# Editing an antibody against a DUF3572 domain-containing protein

The antibody Fv in this study covered a patch of short helices and connecting loops on a DUF3572 domain-containing protein, together with part of its C-terminal tail. The surface mixed small nonpolar side chains with charged ones. Every structure and binding outcome was computed, and none was measured.

Target sequence: MKHKPGSVRSGKGARIDRDGAEALAVSALGFLAAEPERLDRFMALTGLAPDTLRLAAGEPGFLVAVLDHVVSDESLLLTFSANAGRPPEEALMARDLLAGPNAMGLREG

Starting antibody: VH: QVQLVQSGAEVKKPGASVKVSCKAFGYNFTNYSMHWVRQAPGQGLEWVGWIHHYGGETRYAQKFQGRVTMTRDTSISTAYMELSRLRSDDTAVYYCARSLILGHNLIASWGQGTMVTVSS VL: DIQMTQSPSSVSASVGDRVTIACQASQYISNYLNWYQQRPGKAPQLLIYAADTLQSGVPSRFSGSGSGTDFTLTINSLQPEDFATYYCQQGYSFPLTFGGGTKLEIK

Structure prediction before any mutation:
Amino acid sequence: MKHKPGSVRSGKGARIDRDGAEALAVSALGFLAAEPERLDRFMALTGLAPDTLRLAAGEPGFLVAVLDHVVSDESLLLTFSANAGRPPEEALMARDLLAGPNAMGLREG
Amino acid sequence: QVQLVQSGAEVKKPGASVKVSCKAFGYNFTNYSMHWVRQAPGQGLEWVGWIHHYGGETRYAQKFQGRVTMTRDTSISTAYMELSRLRSDDTAVYYCARSLILGHNLIASWGQGTMVTVSS
Amino acid sequence: DIQMTQSPSSVSASVGDRVTIACQASQYISNYLNWYQQRPGKAPQLLIYAADTLQSGVPSRFSGSGSGTDFTLTINSLQPEDFATYYCQQGYSFPLTFGGGTKLEIK
Repeated sequence: MKHKPGSVRSGKGARIDRDGAEALAVSALGFLAAEPERLDRFMALTGLAPDTLRLAAGEPGFLVAVLDHVVSDESLLLTFSANAGRPPEEALMARDLLAGPNAMGLREG
Repeated sequence: QVQLVQSGAEVKKPGASVKVSCKAFGYNFTNYSMHWVRQAPGQGLEWVGWIHHYGGETRYAQKFQGRVTMTRDTSISTAYMELSRLRSDDTAVYYCARSLILGHNLIASWGQGTMVTVSS
Repeated sequence: DIQMTQSPSSVSASVGDRVTIACQASQYISNYLNWYQQRPGKAPQLLIYAADTLQSGVPSRFSGSGSGTDFTLTINSLQPEDFATYYCQQGYSFPLTFGGGTKLEIK
């Protein structure tokens, strides 16, 4: 194994580190926010509400939640990836890298 | 398994205070905020308040403002609710309940409840 | 504060029946509506969130619908374990508020 600690490697030779994964997650948030219906669905399914959003946005799990939402919906994943000019597996790799052991708590299941 | 284990039943006189504990198991305590909800005998559910896991910010229902204090001790994964100047209509089962990791407004896992009885 | 009104307050039904419970918010809450089941002597358990999304492990005979101010919980083909009290709860803003409950009793 010849990849850096904290990196995820795809079968196509793509590499993403934590900074790249965070940048991809921010890009995914922008993608969701560009369409009000997408943003509304994301917020509702994650329990993000107006009065606690600022607190949640400052938490370590926020960017993981953005990627998890996108990768959990094949249509969103494919559309986001096409818009970003990136392979869909990069979003999956980024989500896994940022998630670590605690990703399960976002949806209890 | 996520589990919230609360302290035992309490009997109090009017004017006293009660402090209920809620010990968390099976998850990273500092990643989830905590709600407190009460239920008077034969009645519905009433939200008491909430405490944020990172900063300790609290929000309380207006009727409890000035009488309730919510705290946590992260070293022992335990949340607390203290209610002061008790009256007979504070008689209820008090539940702690955990949010989702980001979903602070969604109440998910519940403790077993603590009966607090206020009587002369 | 957002008031949540549930109806009916109680319902008698038989195993196999279909039951519908209504919940109305005093103001717009989008789809921030959750449903809880509480069996006698037990803590509530989350059943449905975001108006129509079943919590993991919840049987498909439960469904939720609605948006805005009017919401419905439907239980198809009631089973013996479904006889409980059901609460709606808005998650739109603090203070979080619950409906008054609907007690589902065996006929």

HC and LC mark the antibody's heavy and light chains, each numbered sequentially rather than by an antibody scheme. Residues without either label belong to the target. Each step was made from, and compared with, the best design so far, called the reference.

## HC Phe31 and HC Pro102

The first step put phenylalanine in place of HC Asn31, which had no stable contact, and proline in place of HC Leu102, which lay against Ala56, Glu59, Gly61 and Phe62. Predicted binding was greatly reduced, and the starting design remained the reference. The variant could not be placed reliably on the target. Proline may have distorted CDR-H3, although the two edits were not separated.

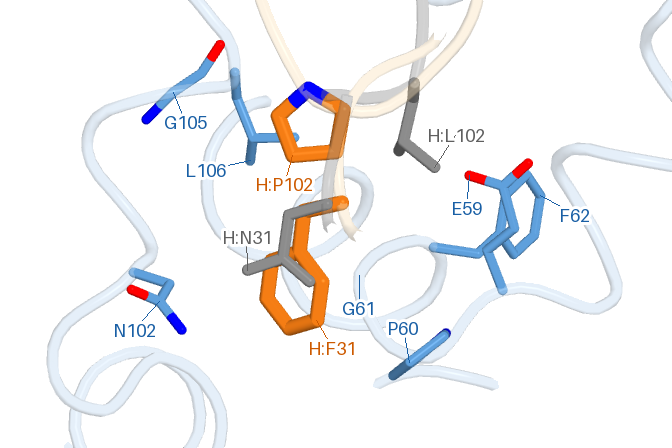
HC Pro102 and HC Phe31 overlaid on the reference pose near Glu59, Phe62 and Leu106, with old side chains gray, new ones orange and target residues blue. Here and below, any dashes link polar atoms that lie close in one sampled model; the text follows the consensus of the predictions, so the two can differ.

## HC Arg27 and HC His32

CDR-H1 received arginine in place of HC Tyr27, which had no lasting contact, and histidine in place of HC Tyr32, which grazed Gly105 and Glu108. The pair was expected to enhance affinity and was carried forward. HC His32 rested against Glu108 and Gly109, HC Arg27 brushed Met104 and Glu108, and CDR-H3 gained hydrogen bonds to the tail's backbone. A better hold on the tail probably contributed.

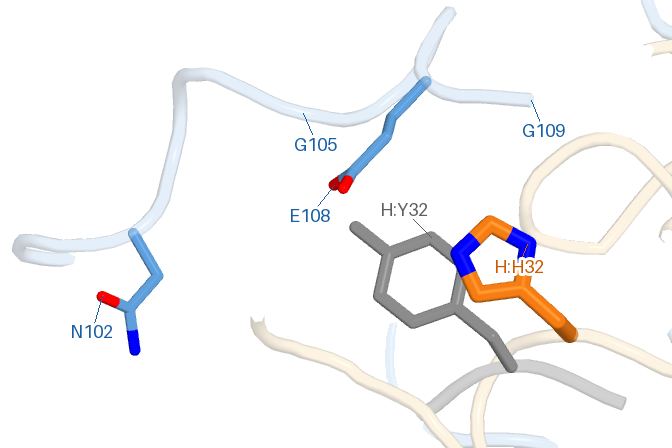
Histidine in place of HC Tyr32, beside Gly105, Glu108 and Gly109.

## HC Tyr32 and HC Lys104

Next came tyrosine in place of HC His32, which touched Glu108 and Gly109, and lysine in place of HC His104. The latter histidine, in CDR-H3, contacted Thr52 and Ala56 and hydrogen-bonded to Glu59 and the Gly47 backbone. Predicted binding was sharply reduced, and neither edit was kept. No dependable pose emerged, but flexible lysine may have been a poor substitute for a compact, hydrogen-bonding ring.

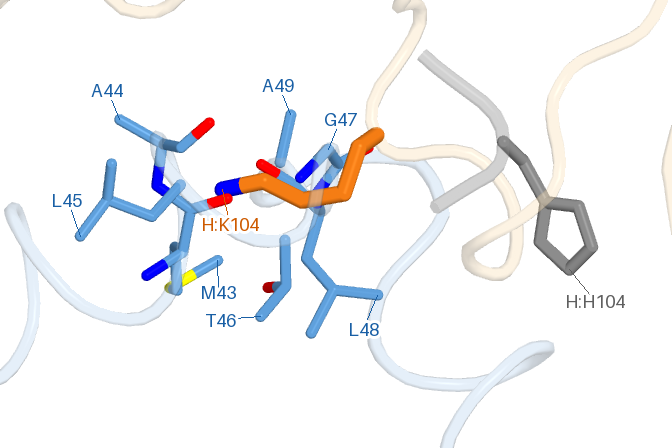
Lysine in place of HC His104, overlaid on the reference pose near Thr46, Gly47 and Leu48.

## LC Glu55

Glutamate went in place of LC Gln55, a CDR-L2 residue without a regular target partner. Predicted binding was essentially unchanged, so the reference stood. The glutamate formed a salt bridge with Arg107, while heavy-chain contacts shifted from Glu108 and Gly109 toward Leu106. Gains and losses along the tail may have cancelled.

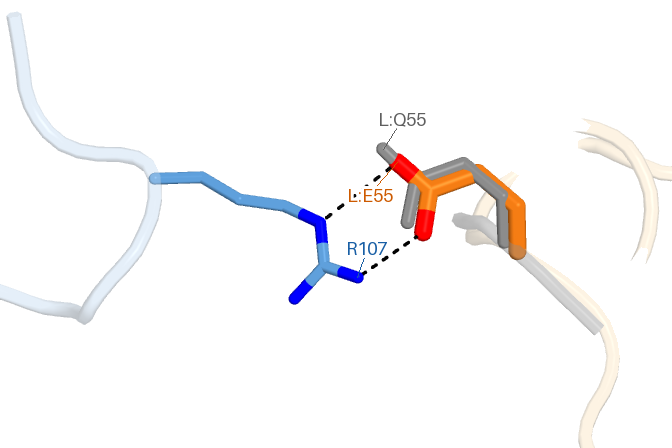
Glutamate in place of LC Gln55, beside Arg107.

## HC Arg53 and LC Glu55

This step combined arginine in place of HC His53, in CDR-H2, with glutamate in place of LC Gln55. Neither old residue engaged the target consistently. Predicted binding was improved, and both edits entered the reference. HC Arg53 formed a salt bridge with Glu59, and LC Glu55 again paired with Arg107. Since the glutamate alone had been neutral, the arginine probably made the difference, either by itself or in cooperation with it.

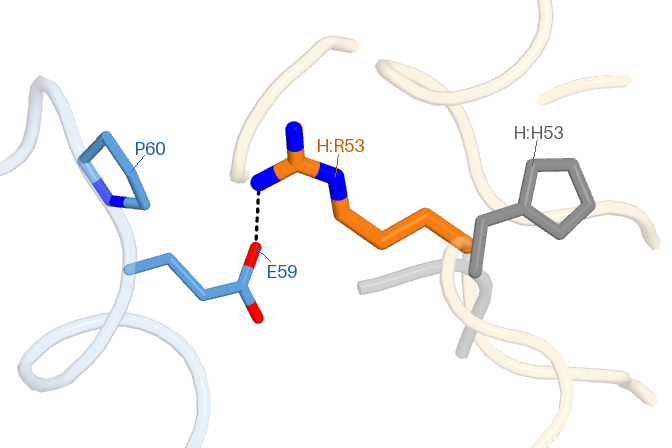
Arginine in place of HC His53, beside Glu59 and Pro60.

## HC Asp31 and LC Gly55

Aspartate was tried in place of HC Asn31, which skimmed Gly109, with glycine in place of LC Glu55, the partner of Arg107. These edits were expected to reduce affinity and were dropped. Neither new residue held a contact, and LC Tyr49 also lost Arg107. Removing the salt bridge was a plausible cause, though aspartate near the tail's acidic end may also have been unfavorable.

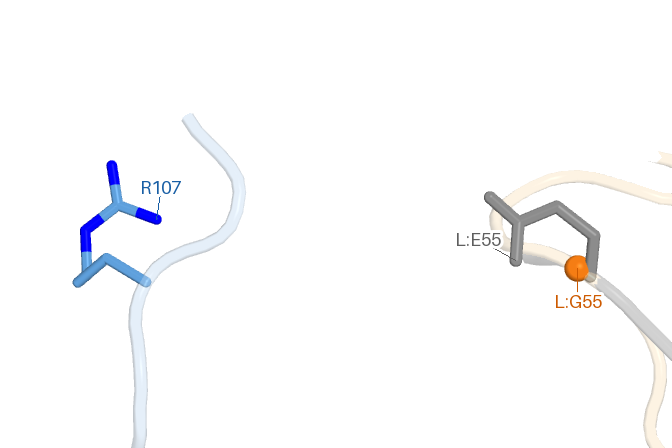
Glycine in place of LC Glu55, with Arg107.

## HC Val52

In CDR-H2, valine went in place of HC His52, which touched Leu55 and hydrogen-bonded to Glu59. This edit greatly reduced predicted binding, and histidine was retained. Valine still reached Leu55 but had no polar group to offer Glu59. The lost hydrogen bond likely mattered, along with packing lost elsewhere at Asp40, Ala49 and Thr52.

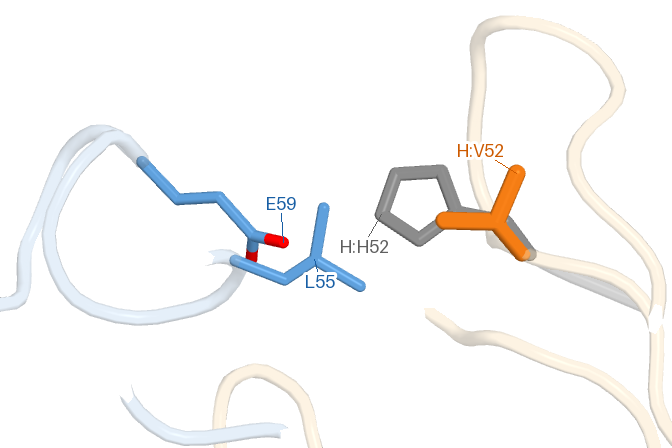
Valine in place of HC His52, with Leu55 and Glu59.

## HC Tyr100

CDR-H3 received tyrosine in place of HC Leu100, which nestled among Thr46, Leu106 and Arg107. Predicted binding was reduced, so leucine stayed. The tyrosine lay against Arg107 and Glu108 instead, and HC His104 lost its backbone hydrogen bond to Gly47. The larger ring may have fitted poorly and displaced the rest of the loop.

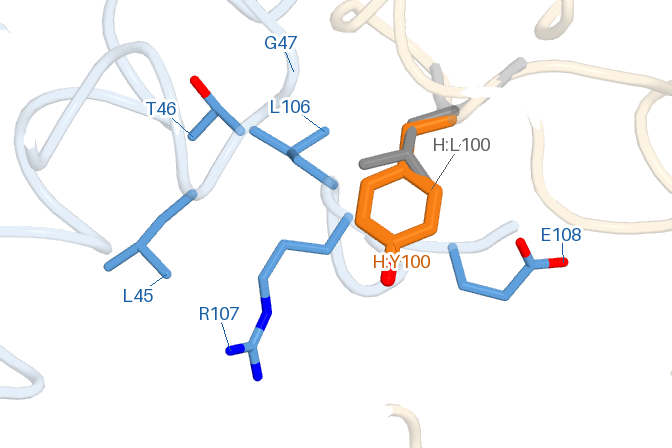
Tyrosine in place of HC Leu100, with Thr46, Leu106, Arg107 and Glu108.

## HC Pro32 and HC Asp102

Proline in place of HC His32, then touching Gly109, accompanied aspartate in place of HC Leu102, which contacted Glu59, Gly61 and Phe62. The combination was expected to reduce affinity severely and was discarded. Its pose was too uncertain to assign contacts. Aspartate would have brought negative charge to a partly nonpolar site beside Glu59, and proline could have strained CDR-H1.

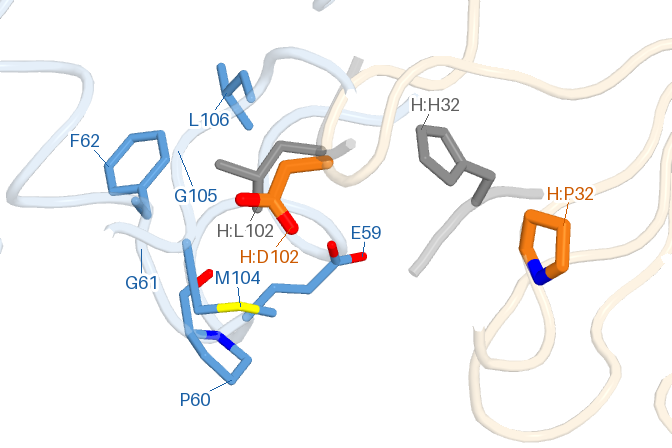
HC Asp102 and HC Pro32, with Glu59, Phe62, Met104 and Leu106.

## LC Ile31

In CDR-L1, isoleucine went in place of LC Asn31, which only brushed Asp40, Arg41 and Ala44. Predicted binding was improved, and this variant became the reference. Isoleucine packed against those same helical residues, although LC Ala50 and LC Thr53 lost hydrogen bonds to Arg41. Covering Ala44 and the carbon portions of its charged neighbors apparently outweighed that loss.

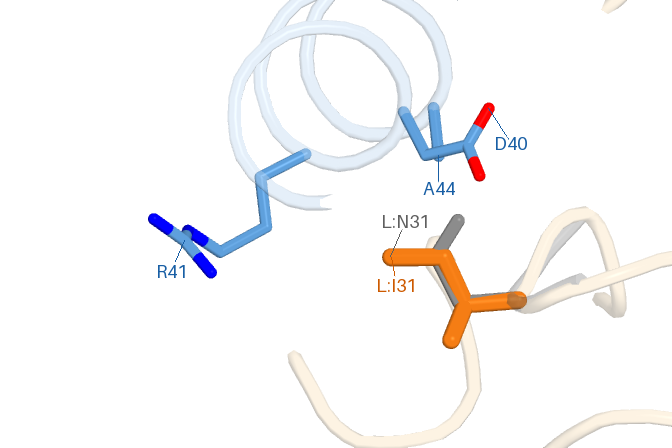
Isoleucine in place of LC Asn31, beside Asp40, Arg41 and Ala44.

## HC Gly31 and LC Asp50

Glycine was put in place of HC Asn31, which lacked a steady partner, and aspartate in place of LC Ala50, which sat against Ala44 and Leu45. Predicted binding was greatly reduced, and the reference stood. No reliable complex was obtained. Burying a carboxylate against nonpolar side chains would probably have been costly, though glycine may also have loosened CDR-H1.

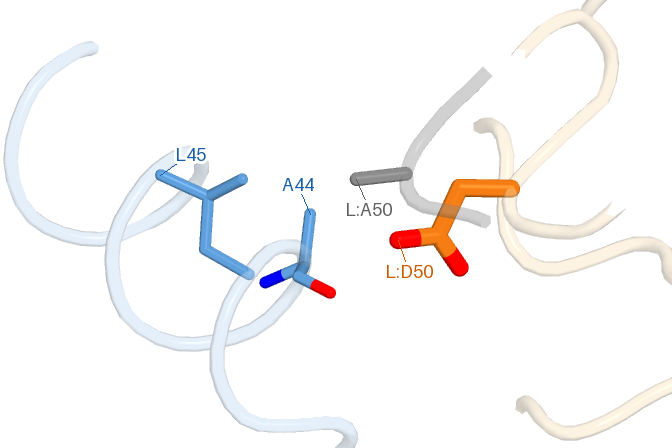
Aspartate in place of LC Ala50, with Ala44 and Leu45.

## HC Lys27 and LC Phe32

Lysine went in place of HC Arg27, which touched Met104 and Gly109, and phenylalanine in place of LC Tyr32. That tyrosine hydrogen-bonded to Asp40 and lay across Asp40, Met43, Ala44, Ala49 and Pro50. With predicted binding about unchanged, neither edit was adopted. Lysine made only glancing contacts, while phenylalanine preserved the ring's packing, suggesting that the tyrosine hydroxyl was dispensable.

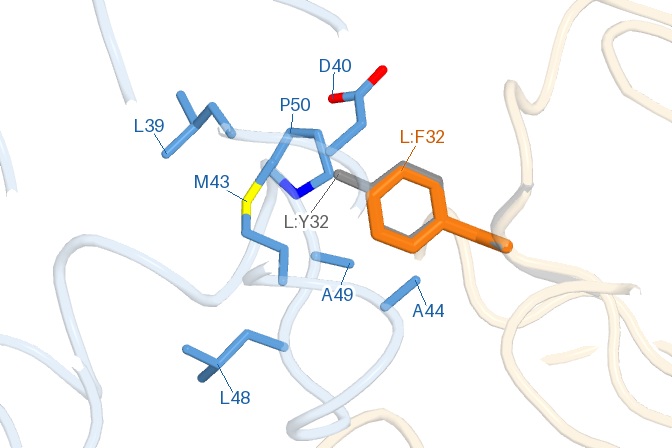
Phenylalanine in place of LC Tyr32, with Asp40, Met43, Ala44 and Pro50.

## HC Thr104 and LC Gln31

This step paired threonine in place of HC His104 with glutamine in place of LC Ile31. The histidine contacted Gly47, Thr52, Leu55 and Glu59, and the isoleucine covered Asp40, Arg41 and Ala44. Predicted binding was reduced, and the pair was set aside. Threonine kept only the backbone bond to Gly47, while glutamine hydrogen-bonded to Arg41. Both sites lost packing, so either could have been responsible.

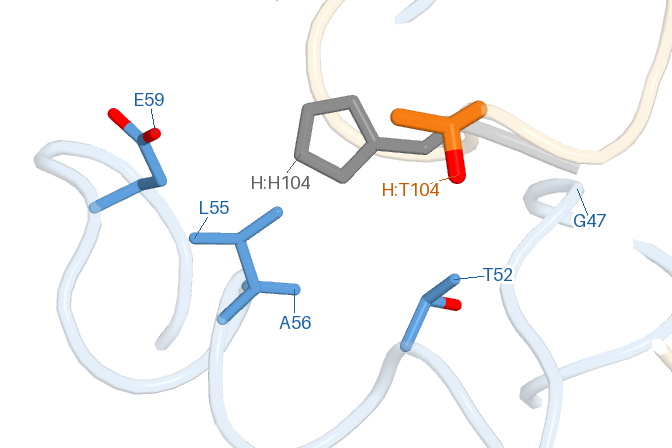
Threonine in place of HC His104, with Gly47, Thr52, Leu55 and Glu59.

## HC Asn100 and LC Leu32

Asparagine went in place of HC Leu100, which touched Thr46, Leu106 and Arg107, and leucine in place of LC Tyr32, whose ring reached from Asp40 to Pro50. The edits were expected to reduce affinity and were not retained. Asparagine hydrogen-bonded to the backbone of target Leu106, and LC Leu32 reached only Ala44. Thinner packing at one or both sites was the likely cost.

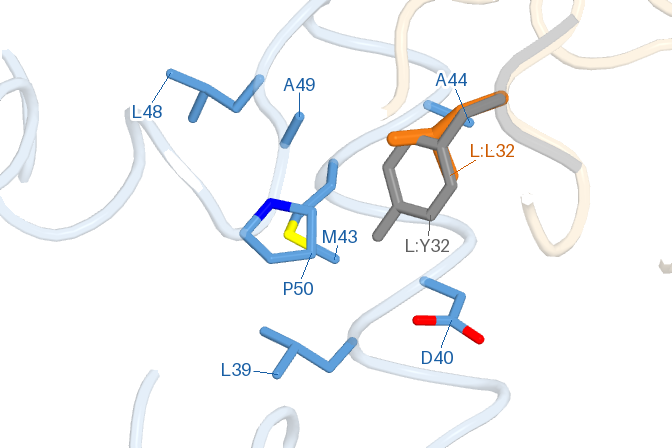
Leucine in place of LC Tyr32, with Asp40, Met43, Ala44 and Pro50.

## HC Val101 and LC Phe92

Valine in place of HC Ile101, which held target Leu106 through packing and a backbone hydrogen bond, came with phenylalanine in place of LC Tyr92, which touched Pro50. Predicted binding was effectively unchanged, and the reference was kept. Those contacts all survived, and valine also reached Gly109. The conservative replacements seemed to supply what each site required.

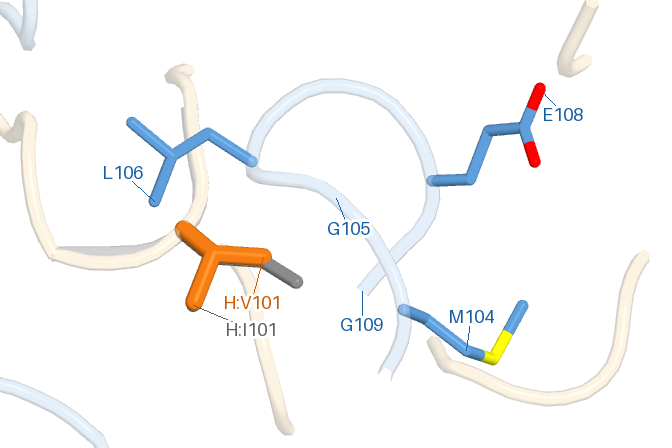
Valine in place of HC Ile101, with Leu106 and Gly109.

## HC Ser26 and HC Gln100

The heavy chain received serine in place of HC Gly26, which had no persistent contact, and glutamine in place of HC Leu100, the neighbor of Thr46, Leu106 and Arg107. The step left predicted binding about the same and was not carried forward. Serine gained no partner, while glutamine hydrogen-bonded to the Leu106 backbone and lay against Arg107. Longer than asparagine and slimmer than tyrosine, it may have suited the space despite its polarity.

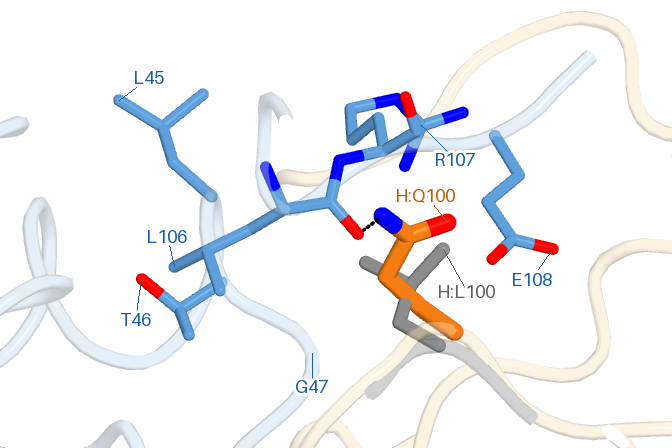
Glutamine in place of HC Leu100, with Thr46, Leu106 and Arg107.

## HC Arg106 and LC Lys92

Arginine was tried in place of HC Leu106, which rested on Gly47, with lysine in place of LC Tyr92, which rested on Pro50. Predicted binding was reduced, and both edits were dropped. The arginine merely skimmed Leu45 and Gly47, and the lysine Ala49, Pro50 and Asp51. Long, charged side chains probably settled less well on this largely uncharged stretch.

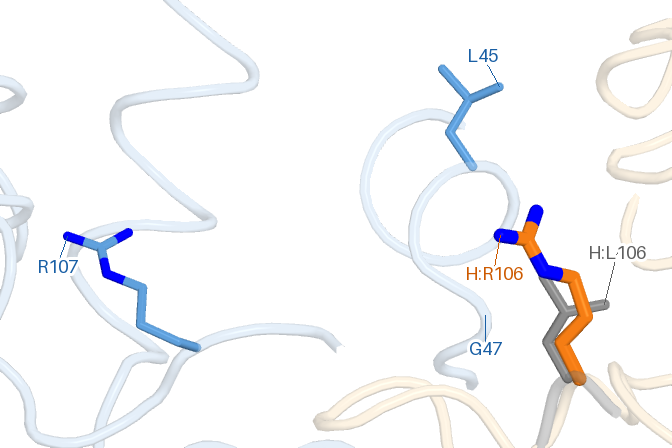
Arginine in place of HC Leu106, with Leu45, Gly47 and Arg107.

## HC Tyr32 and HC Gln103

Tyrosine went in place of HC His32, which hydrogen-bonded to the Glu108 backbone, and glutamine in place of HC Gly103, which lightly touched Thr46, Gly47 and Leu48. The pair was expected to reduce affinity greatly, and the reference stood. Tyrosine bonded to Glu108 and glutamine met Gly47, but packing elsewhere on Thr46 and Met104 disappeared. Glutamine may have crowded CDR-H3, although the tyrosine's share remained unresolved.

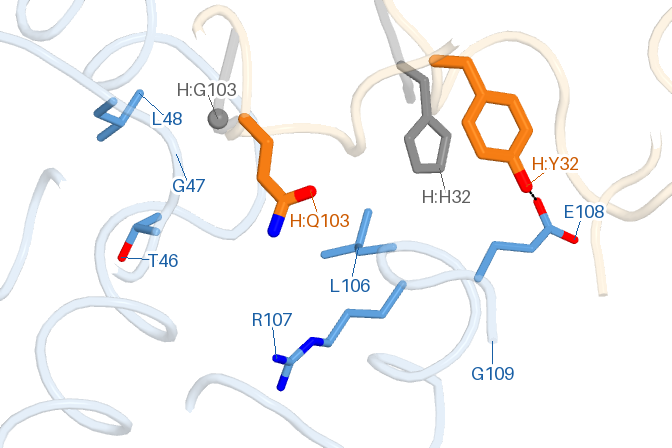
HC Gln103 and HC Tyr32, with Thr46, Gly47, Leu48 and Glu108.

## The resulting design

The best design carried HC Arg27, HC His32, HC Arg53, LC Ile31 and LC Glu55. Its predicted binding was greatly improved over the start, and its interface was modelled with confidence.

Final antibody: VH: QVQLVQSGAEVKKPGASVKVSCKAFGRNFTNHSMHWVRQAPGQGLEWVGWIHRYGGETRYAQKFQGRVTMTRDTSISTAYMELSRLRSDDTAVYYCARSLILGHNLIASWGQGTMVTVSS VL: DIQMTQSPSSVSASVGDRVTIACQASQYISIYLNWYQQRPGKAPQLLIYAADTLESGVPSRFSGSGSGTDFTLTINSLQPEDFATYYCQQGYSFPLTFGGGTKLEIK

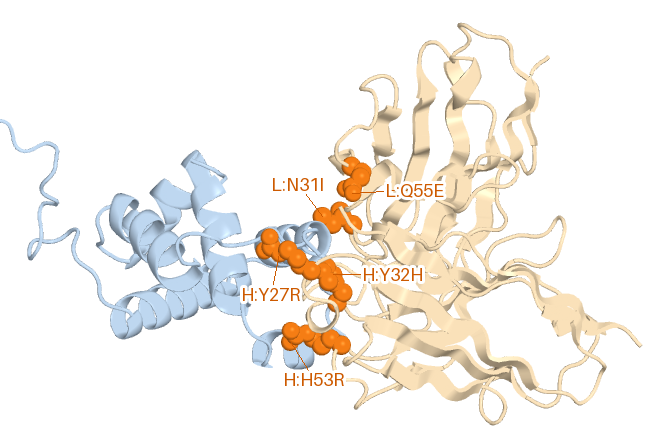
The final complex, with the target pale blue, the antibody pale orange and side chains that differ from the start as orange spheres.

## What this target wanted from a binder

The predictions favored hydrogen-bond donors and positive charge around Glu59, supplied by HC His52, HC His104 and HC Arg53, with the clearest evidence for HC His52. In CDR-H3 they favored nonpolar HC Leu102 and HC Leu106 and tiny HC Gly103, although these were tested only in paired edits. HC position 100 accepted leucine or glutamine. Along the tail, the preferred design used HC Arg27 and HC His32 together, with acidic LC Glu55 facing Arg107, an edit that was neutral alone.

Around Ala44 and Pro50, the predictions favored close packing: isoleucine at LC position 31, small alanine at LC position 50, and aromatic rings at LC positions 32 and 92. The choices to avoid were valine at HC position 52 and a bulky ring at HC position 100. Paired edits also argued against proline in the contacting heavy-chain loops and against charged side chains at the nonpolar contacts.